# Antibody mutations against a DUF971 protein

The target is a DUF971 domain-containing protein from a Blastocatellia bacterium.

Target sequence: MNAHAAVRPRAIKKIGASELHILWSDGHTSIYRASYLRRHCRCALCVDEWTGRPLLAPEAIPDDLTIVSVELVGQYALHFQWSDGHSTGIYPFAQLRALCPCEQCAGASSSHAPLT

Starting Fv, numbered sequentially along each chain: VH: QVQLQQSDAELVKPGASVKISCKASGYIFLEYAMHWAKQKPEQGLEWIGYIIPVNGKGKYNEKFKGKATLTADKSSSTAYMQLNSLTSEDSAVYFCKRGRLDHWGQGTTLTVSS VL: DIQMTQSPASLSVSVGETVTITCRASENIKDNLAWYQQKQGKSPQLLVYAASNLADGVPSRFSGSGSGTQYSLKINSLQSEDFGSYYCQHRENLILTFGGGTRLEIK

Folding the sequences together gives this model.
């Protein structure tokens, strides 16, 4: 169950080259490092479409990865161009909210949900 | 439900071009790659390439570079394949297929006849 | 590019028989293989993915097995609705490679 499906961003701000800040409609603020988001890409080049198992080795993503650009996709997602050249994935807002790395949100639902 | 509706059969002359469409519904078009495959009569399946709708990038089987051009229209959730400089060797059924599990279009028959 | 060699190319069998179709890869494909059924005039339908996982709704008489470079699709107690063509498909980094196919005909 995705408990954050109804949450919408009120503000989205790129801070420096490597951070994304989102203020959510529930009042929560999420701070993401670029490398963290990149390691959680769910596109078909990063996650096996059939099994949901990772295809991306986390150590292949440098800690100093940067966000080249970020744009909205419709009213439901973000699309990133990463400094490693990757731009295949989108990040629905529900996924971003569930991925919040803060202490309160740590231990929330799995970020690697398969085709279930 | 996921549906991939392809455009109607085409009968064309050698040297012409054709553009085959694949309209997607029932899922988030921008989340998945769209593949294309060729099947000549009584022959096997041949992968042509894929397009990533969100960024417009893709890859082609070397055999189809210069023959096929893959595009996607985000606003209409439609993928396209253009085939150029048609010859009788291009006569086949062409399928679109969503990445992930098992969703294929119904196929588009192309007949190239002089 | 990886080559997939599928055998036999065609096979005539009776209802109730057990059929095995094989697919050989030119290199280790680490179970990145699917099996499809295609009935005359229809689009392909997934039977097995990741070498051995049966797709939803596929009868249990179908099974996939193998590893490395050698994979098989087995059909136990063949039914009349099972005739048609069968294809293996390797997938890696969104690149697809199909086997040559097996035409299964009912005697």
């Amino acid at each position: 169950m995705n408990a954050h499906a109804a949450v919408r961003p009120r503000a989205i701000k790129k801070i420096g080259a490597s951070e994304l800040h989102i203020l959510w409609s529930d009042g929560h603020t999420s701070i993401y490092r670029a490398s963290y988001l990149r390691r959680h890409c769910r596109c078909a080049l990063c996650v096996d479409e059939w099994t949901g198992r990772p295809l991306l080795a986390p150590e292949a993503i440098p800690d100093d990865l940067t966000i080249v650009s970020v744009e909205l996709v419709g009213q439901y997602a973000l699309h990133f161009q990463w400094s490693d050249g990757h731009s295949t994935g989108i990040y629905p807002f529900a996924q971003l909210r569930a991925l919040c790395p803060c202490e309160q949100c740590a231990g929330a639902s799995s970020s690697h949900a398969p085709l279930t | 439900q996921v549906q991939l509706q392809q455009s109607d059969a085409e009968l064309v002359k050698p040297g012409a071009s054709v553009k085959i469409s694949c309209k997607a519904s029932g899922y988030i078009f921008l989340e998945y790659a769209m593949h294309w495959a060729k099947q000549k009569p009584e022959q096997g399946l041949e992968w042509i390439g894929y397009i990533i709708p969100v960024n417009g990038k893709g890859k082609y089987n070397e055999k189809f570079k210069g023959k096929a051009t893959l595009t996607a229209d985000k606003s209409s959730s439609t993928a396209y394949m253009q085939l150029n400089s048609l010859t009788s060797e291009d006569s086949a059924v062409y399928f679109c297929k969503r990445g992930r599990l098992d969703h294929w279009g119904q196929g588009t028959t192309l007949t190239v006849s002089s | 590019d990886i080559q997939m060699t599928q055998s036999p190319a065609s096979l005539s069998v009776s209802v109730g028989e057990t059929v095995t179709i094989t697919c050989r890869a030119s290199e280790n494909i680490k179970d990145n293989l699917a099996w499809y059924q295609q009935k005359q005039g229809k689009s392909p339908q997934l039977l097995v993915y990741a070498a051995s996982n049966l797709a939803d709704g596929v009868p249990s008489r179908f099974s996939g097995s193998g590893s490395g470079t050698q994979y098989s699709l087995k059909i136990n107690s063949l039914q009349s609705e099972d005739f048609g063509s069968y294809y293996c498909q390797h997938r890696e980094n969104l690149i697809l490679t199909f086997g040559g196919g097996t035409r299964l005909e009912i005697k």

All structures and binding effects described here are computed predictions, not measurements.

## CDR-H2 and the VL contact surface

Q: VH K57, in CDR-H2, only brushes target G85 and S87. What does K57E do?

A: The mutant ranks better than the starting design and becomes the template. E57 and VH V54 both settle against target T88, while VH R100 loses its contacts with target E49 and W50. No salt bridge appears, so the benefit may come from a closer fit around T88.

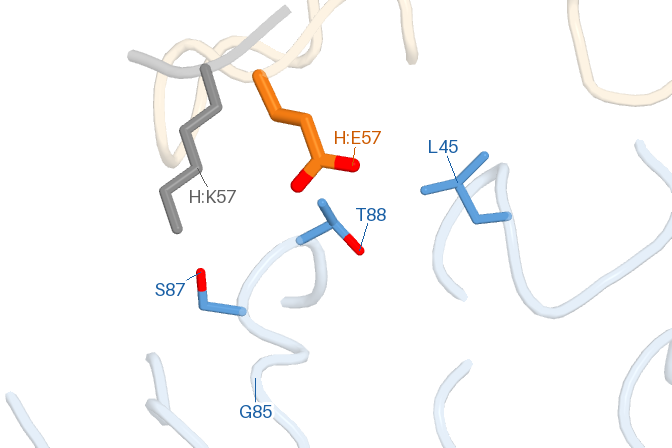
VH K57E is shown with the old side chain in gray, the new one in orange, and target L45, G85, S87 and T88 in blue. In every panel, a dashed line is a polar contact in that particular model; the description keeps to bonds found in a majority of the models.

Q: VL A34, in CDR-L1, rests against target W50. How does A34Y fare?

A: It ranks far worse, and the template keeps alanine. The mutant cannot be placed reliably on the target, so its contacts are unknown. Tyrosine plausibly crowds the space that the tryptophan needs.

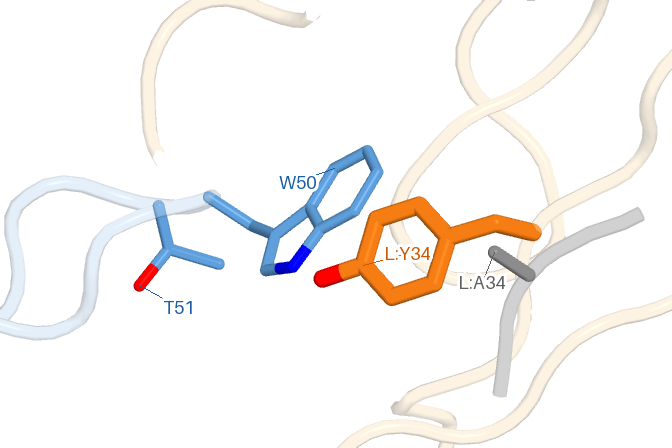
VL A34Y is shown with target W50 and T51.

Q: VL L96, in CDR-L3, has no consistent contact with the target. What follows from L96W?

A: Predicted affinity rises, and the mutation joins the template. W96 makes no lasting contact either, but VH R100 and VL L94 now lie against target E49, while VH L101 leaves target W50. The larger ring may help indirectly by repositioning neighboring loops.

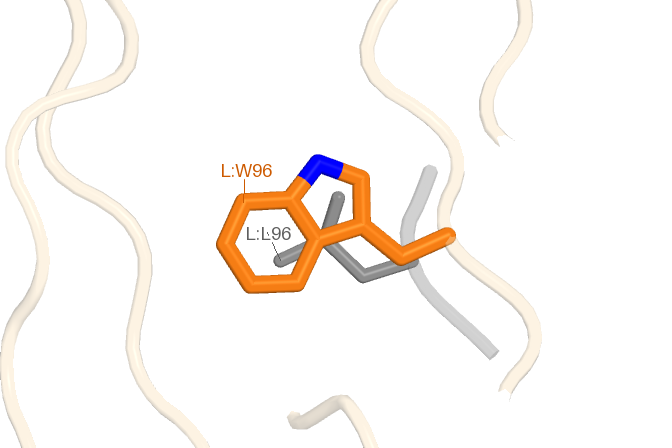
VL L96W is shown with no target residue close enough to draw.

Q: VL A34 still touches target W50. What happens with A34I?

A: This mutant ranks worse and is dropped. Isoleucine keeps the W50 contact, joined by VH L101 and VL N32, but VH R100 lets go of target E49 and VL R91 loses its salt bridge to target D48. Together with A34Y, this suggests that bulk here displaces the target loop.

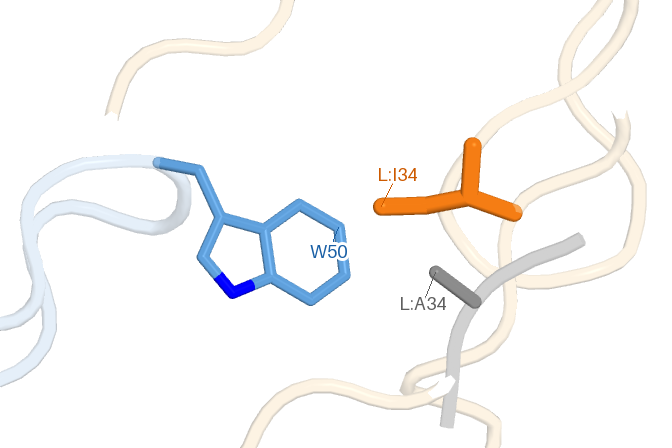
VL A34I is shown beside target W50.

Q: VH I52, in CDR-H2, lies against target L45 and T88. How does I52H compare?

A: Predicted affinity falls, so isoleucine stays. Histidine reaches T88 but not L45, and VL L94 loses target E49. A polar ring is probably a poorer partner for the target's leucine than a branched hydrocarbon.

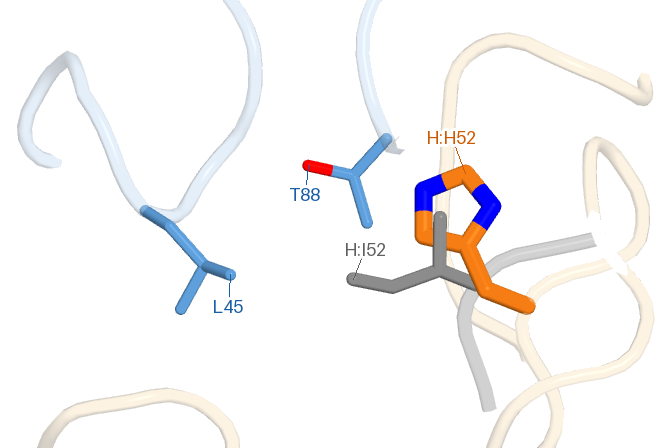
VH I52H is shown with target L45 and T88.

Q: VL N32, in CDR-L1, grazes target D48 and W50. What is the effect of N32Y?

A: The ranking hardly moves, and the template is unchanged. Tyrosine only skims D48, while the VL R91 salt bridge switches from target D48 to E49. Trading one acidic partner for another may be an even exchange.

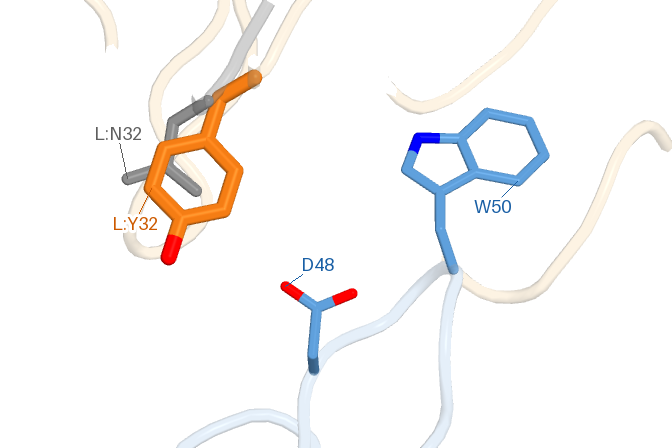
VL N32Y is shown with target D48 and W50.

Q: VL R91, in CDR-L3, forms a salt bridge with target D48 and leans on target W50. What does R91K do?

A: It ranks better and is carried forward. Lysine keeps both interactions, offering a positive charge to the acid and a hydrocarbon stretch to the ring. The unchanged contacts do not explain the gain.

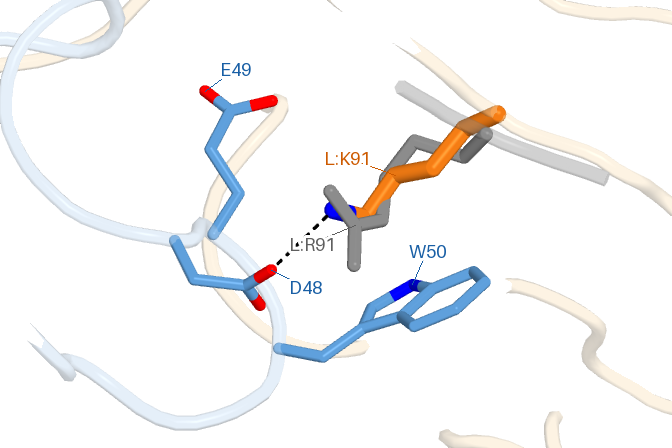
VL R91K is shown with target D48, E49 and W50.

Q: VL Y49, a framework residue, touches target W50 and T51. How does Y49K fare?

A: Predicted affinity falls, and tyrosine is retained. Lysine touches W50 but loses T51. The VL K91 salt bridge moves from target D48 to E49, and VH R100 trades its hydrogen bonds to the target backbone for bonding to E49 through its own backbone. A broad aromatic ring likely supports this loop better than a flexible, charged chain.

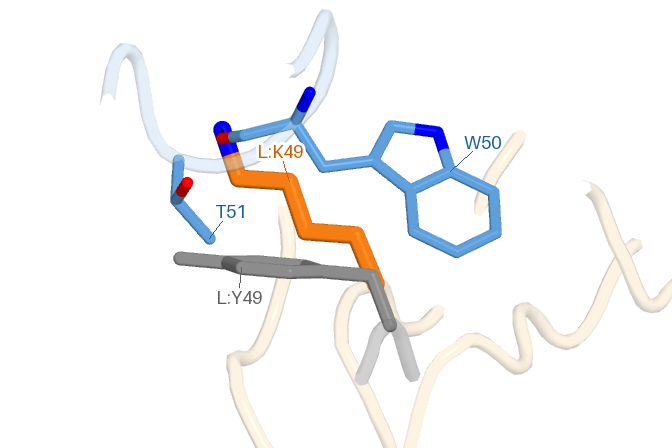
VL Y49K is shown with target W50 and T51.

## CDR-H3 and the target's acidic loop

Q: VH G99 makes only glancing contact with target E49. What happens with G99H?

A: The mutant ranks worse and is set aside. Histidine reaches target A44, VH L101 and VL L46 meet target W50, and VL K91 meets target E49. However, VH I52, VL A34 and VL Y49 lose target L45, W50 and T51, respectively. The ring seems to shift the interface at the expense of more useful contacts.

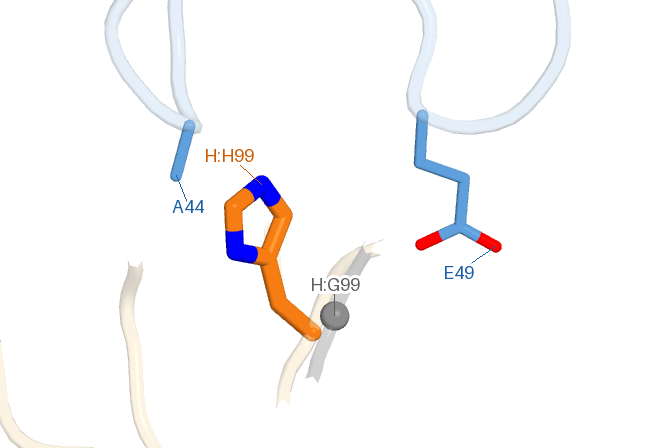
VH G99H is shown with target A44 and E49.

Q: VH R100 lies along target E49 and hydrogen-bonds to the backbone of target E49 and W50. What follows from R100G?

A: Predicted affinity holds about level, and the template keeps arginine. Glycine bonds to E49 through its own backbone and VH L101 meets W50, while VH I52, VL Y49 and VL L94 lose target L45, T51 and E49, respectively. The gains may offset the losses, leaving the arginine side chain dispensable.

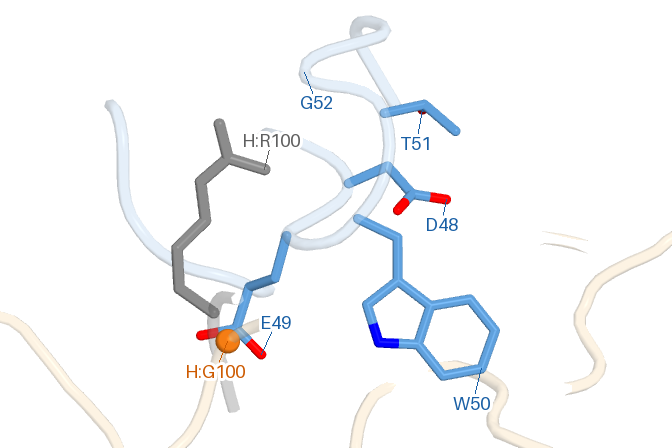
VH R100G is shown with the target loop from D48 to G52.

## The VH loops and the interface rim

Q: VH E31, in CDR-H1, sits against target I90. How does E31A compare?

A: It ranks about the same and is not adopted. Alanine still touches I90, which suggests that this nonpolar contact has no need of the carboxylate.

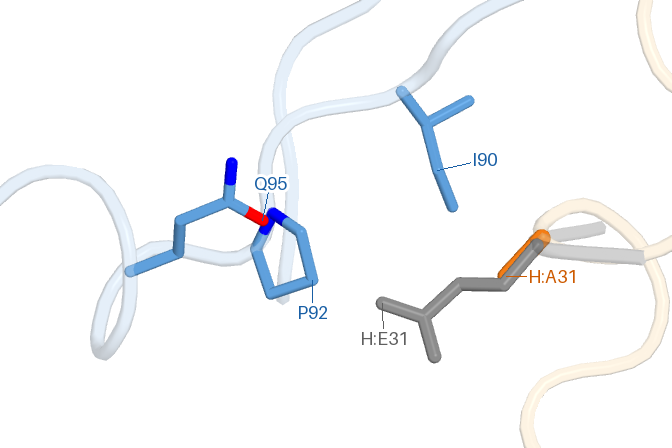
VH E31A is shown with target I90, P92 and Q95.

Q: VH V54, in CDR-H2, contacts target H79, T88 and I90. What does V54A do?

A: Predicted affinity changes little, and valine stays. Alanine retains only T88, while VH N55 moves snugly against target S87, perhaps compensating for the lost surface.

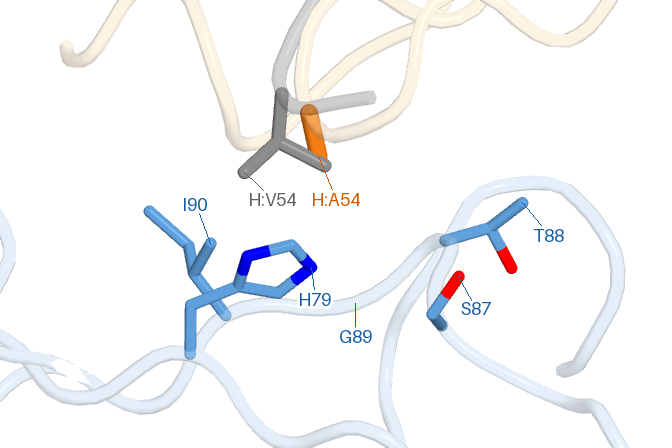
VH V54A is shown with target H79, S87, T88 and I90.

Q: VH Y32, in CDR-H1, has no regular partner on the target. What is the effect of Y32F?

A: The mutant ranks roughly level with the template, which stands. Phenylalanine just reaches target T116, and VH I28 picks up target P92. The hydroxyl appears to matter little.

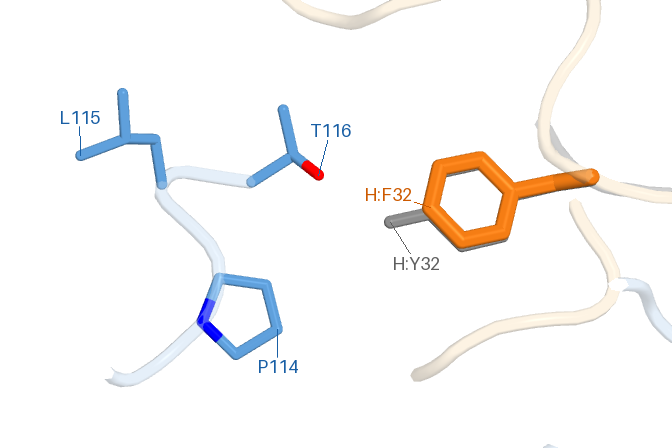
VH Y32F is shown with target P114, L115 and T116.

Q: VH G99, in CDR-H3, lightly brushes target E49. How does G99S fare?

A: Predicted affinity is essentially unchanged, so glycine remains. Serine and VL K91 press against E49, VH H35 hydrogen-bonds to it, and VH Y32 meets target L115. Unlike histidine, serine is probably small enough to fit, although its added contacts bring no clear benefit.

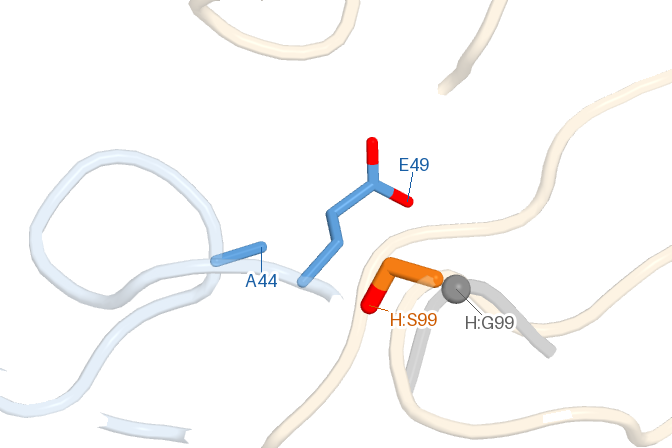
VH G99S is shown with target A44 and E49.

Q: VH H103, in CDR-H3, makes no sustained contact with the target. What happens with H103F?

A: The ranking stays about the same, and the template keeps histidine. Phenylalanine does not engage the target either, which likely explains the neutral result.

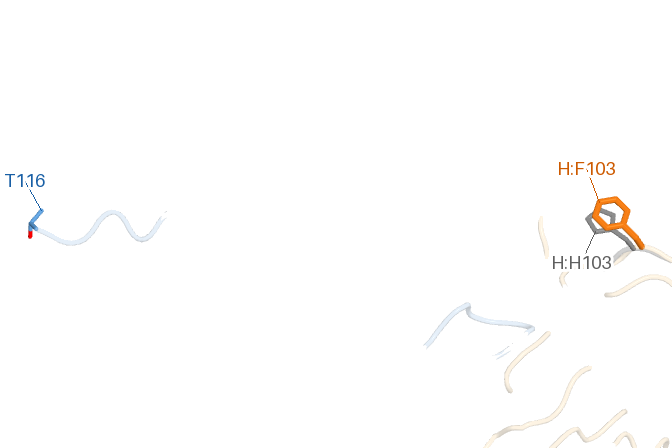
VH H103F is shown with target T116.

## The whole interface

The best design carries VH K57E, VL L96W and VL R91K. It ranks far better than the starting design, and its interface is predicted with confidence.

Final sequence: VH: QVQLQQSDAELVKPGASVKISCKASGYIFLEYAMHWAKQKPEQGLEWIGYIIPVNGEGKYNEKFKGKATLTADKSSSTAYMQLNSLTSEDSAVYFCKRGRLDHWGQGTTLTVSS VL: DIQMTQSPASLSVSVGETVTITCRASENIKDNLAWYQQKQGKSPQLLVYAASNLADGVPSRFSGSGSGTQYSLKINSLQSEDFGSYYCQHKENLIWTFGGGTRLEIK

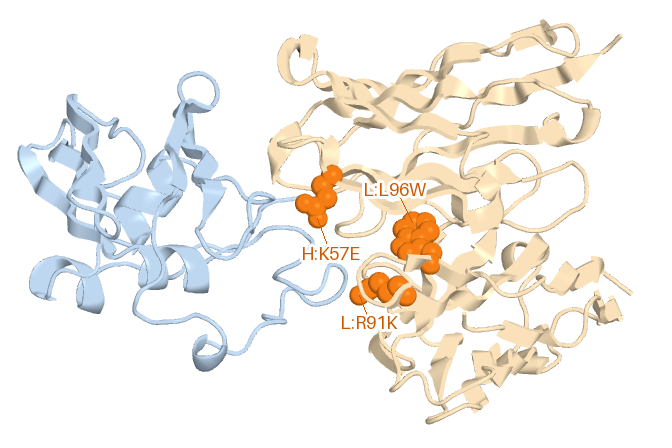
The final complex is shown with the target in pale blue, the binder in pale orange, and the side chains changed by VH K57E, VL R91K and VL L96W as orange spheres.

The predictions favor a binder that holds the target's acidic loop and the patch around target T88 together. At the loop, target W50 is best served by a small residue at VL 34 and an aromatic ring at VL 49. VL 91 supplies a positive charge for target D48, with lysine preferred over arginine. VL L94 covers target A44, L45 and E49, and tryptophan at VL 96 seems to help indirectly. CDR-H3 hydrogen-bonds to the loop, favoring a small residue at VH 99 but tolerating glycine at VH 100.

At the patch, the predictions favor nonpolar isoleucine at VH 52, spanning target L45 and T88, and glutamate over lysine at VH 57. VH N55 hydrogen-bonds to target S87, though no mutant tests its importance. VH 31 and VH 54 each tolerate alanine.

The changes to avoid, by these predictions, are bulk at VL 34, histidine at VH 52 or VH 99, and lysine at VL 49. Added contacts alone are no guarantee of higher predicted affinity, especially when they displace existing ones.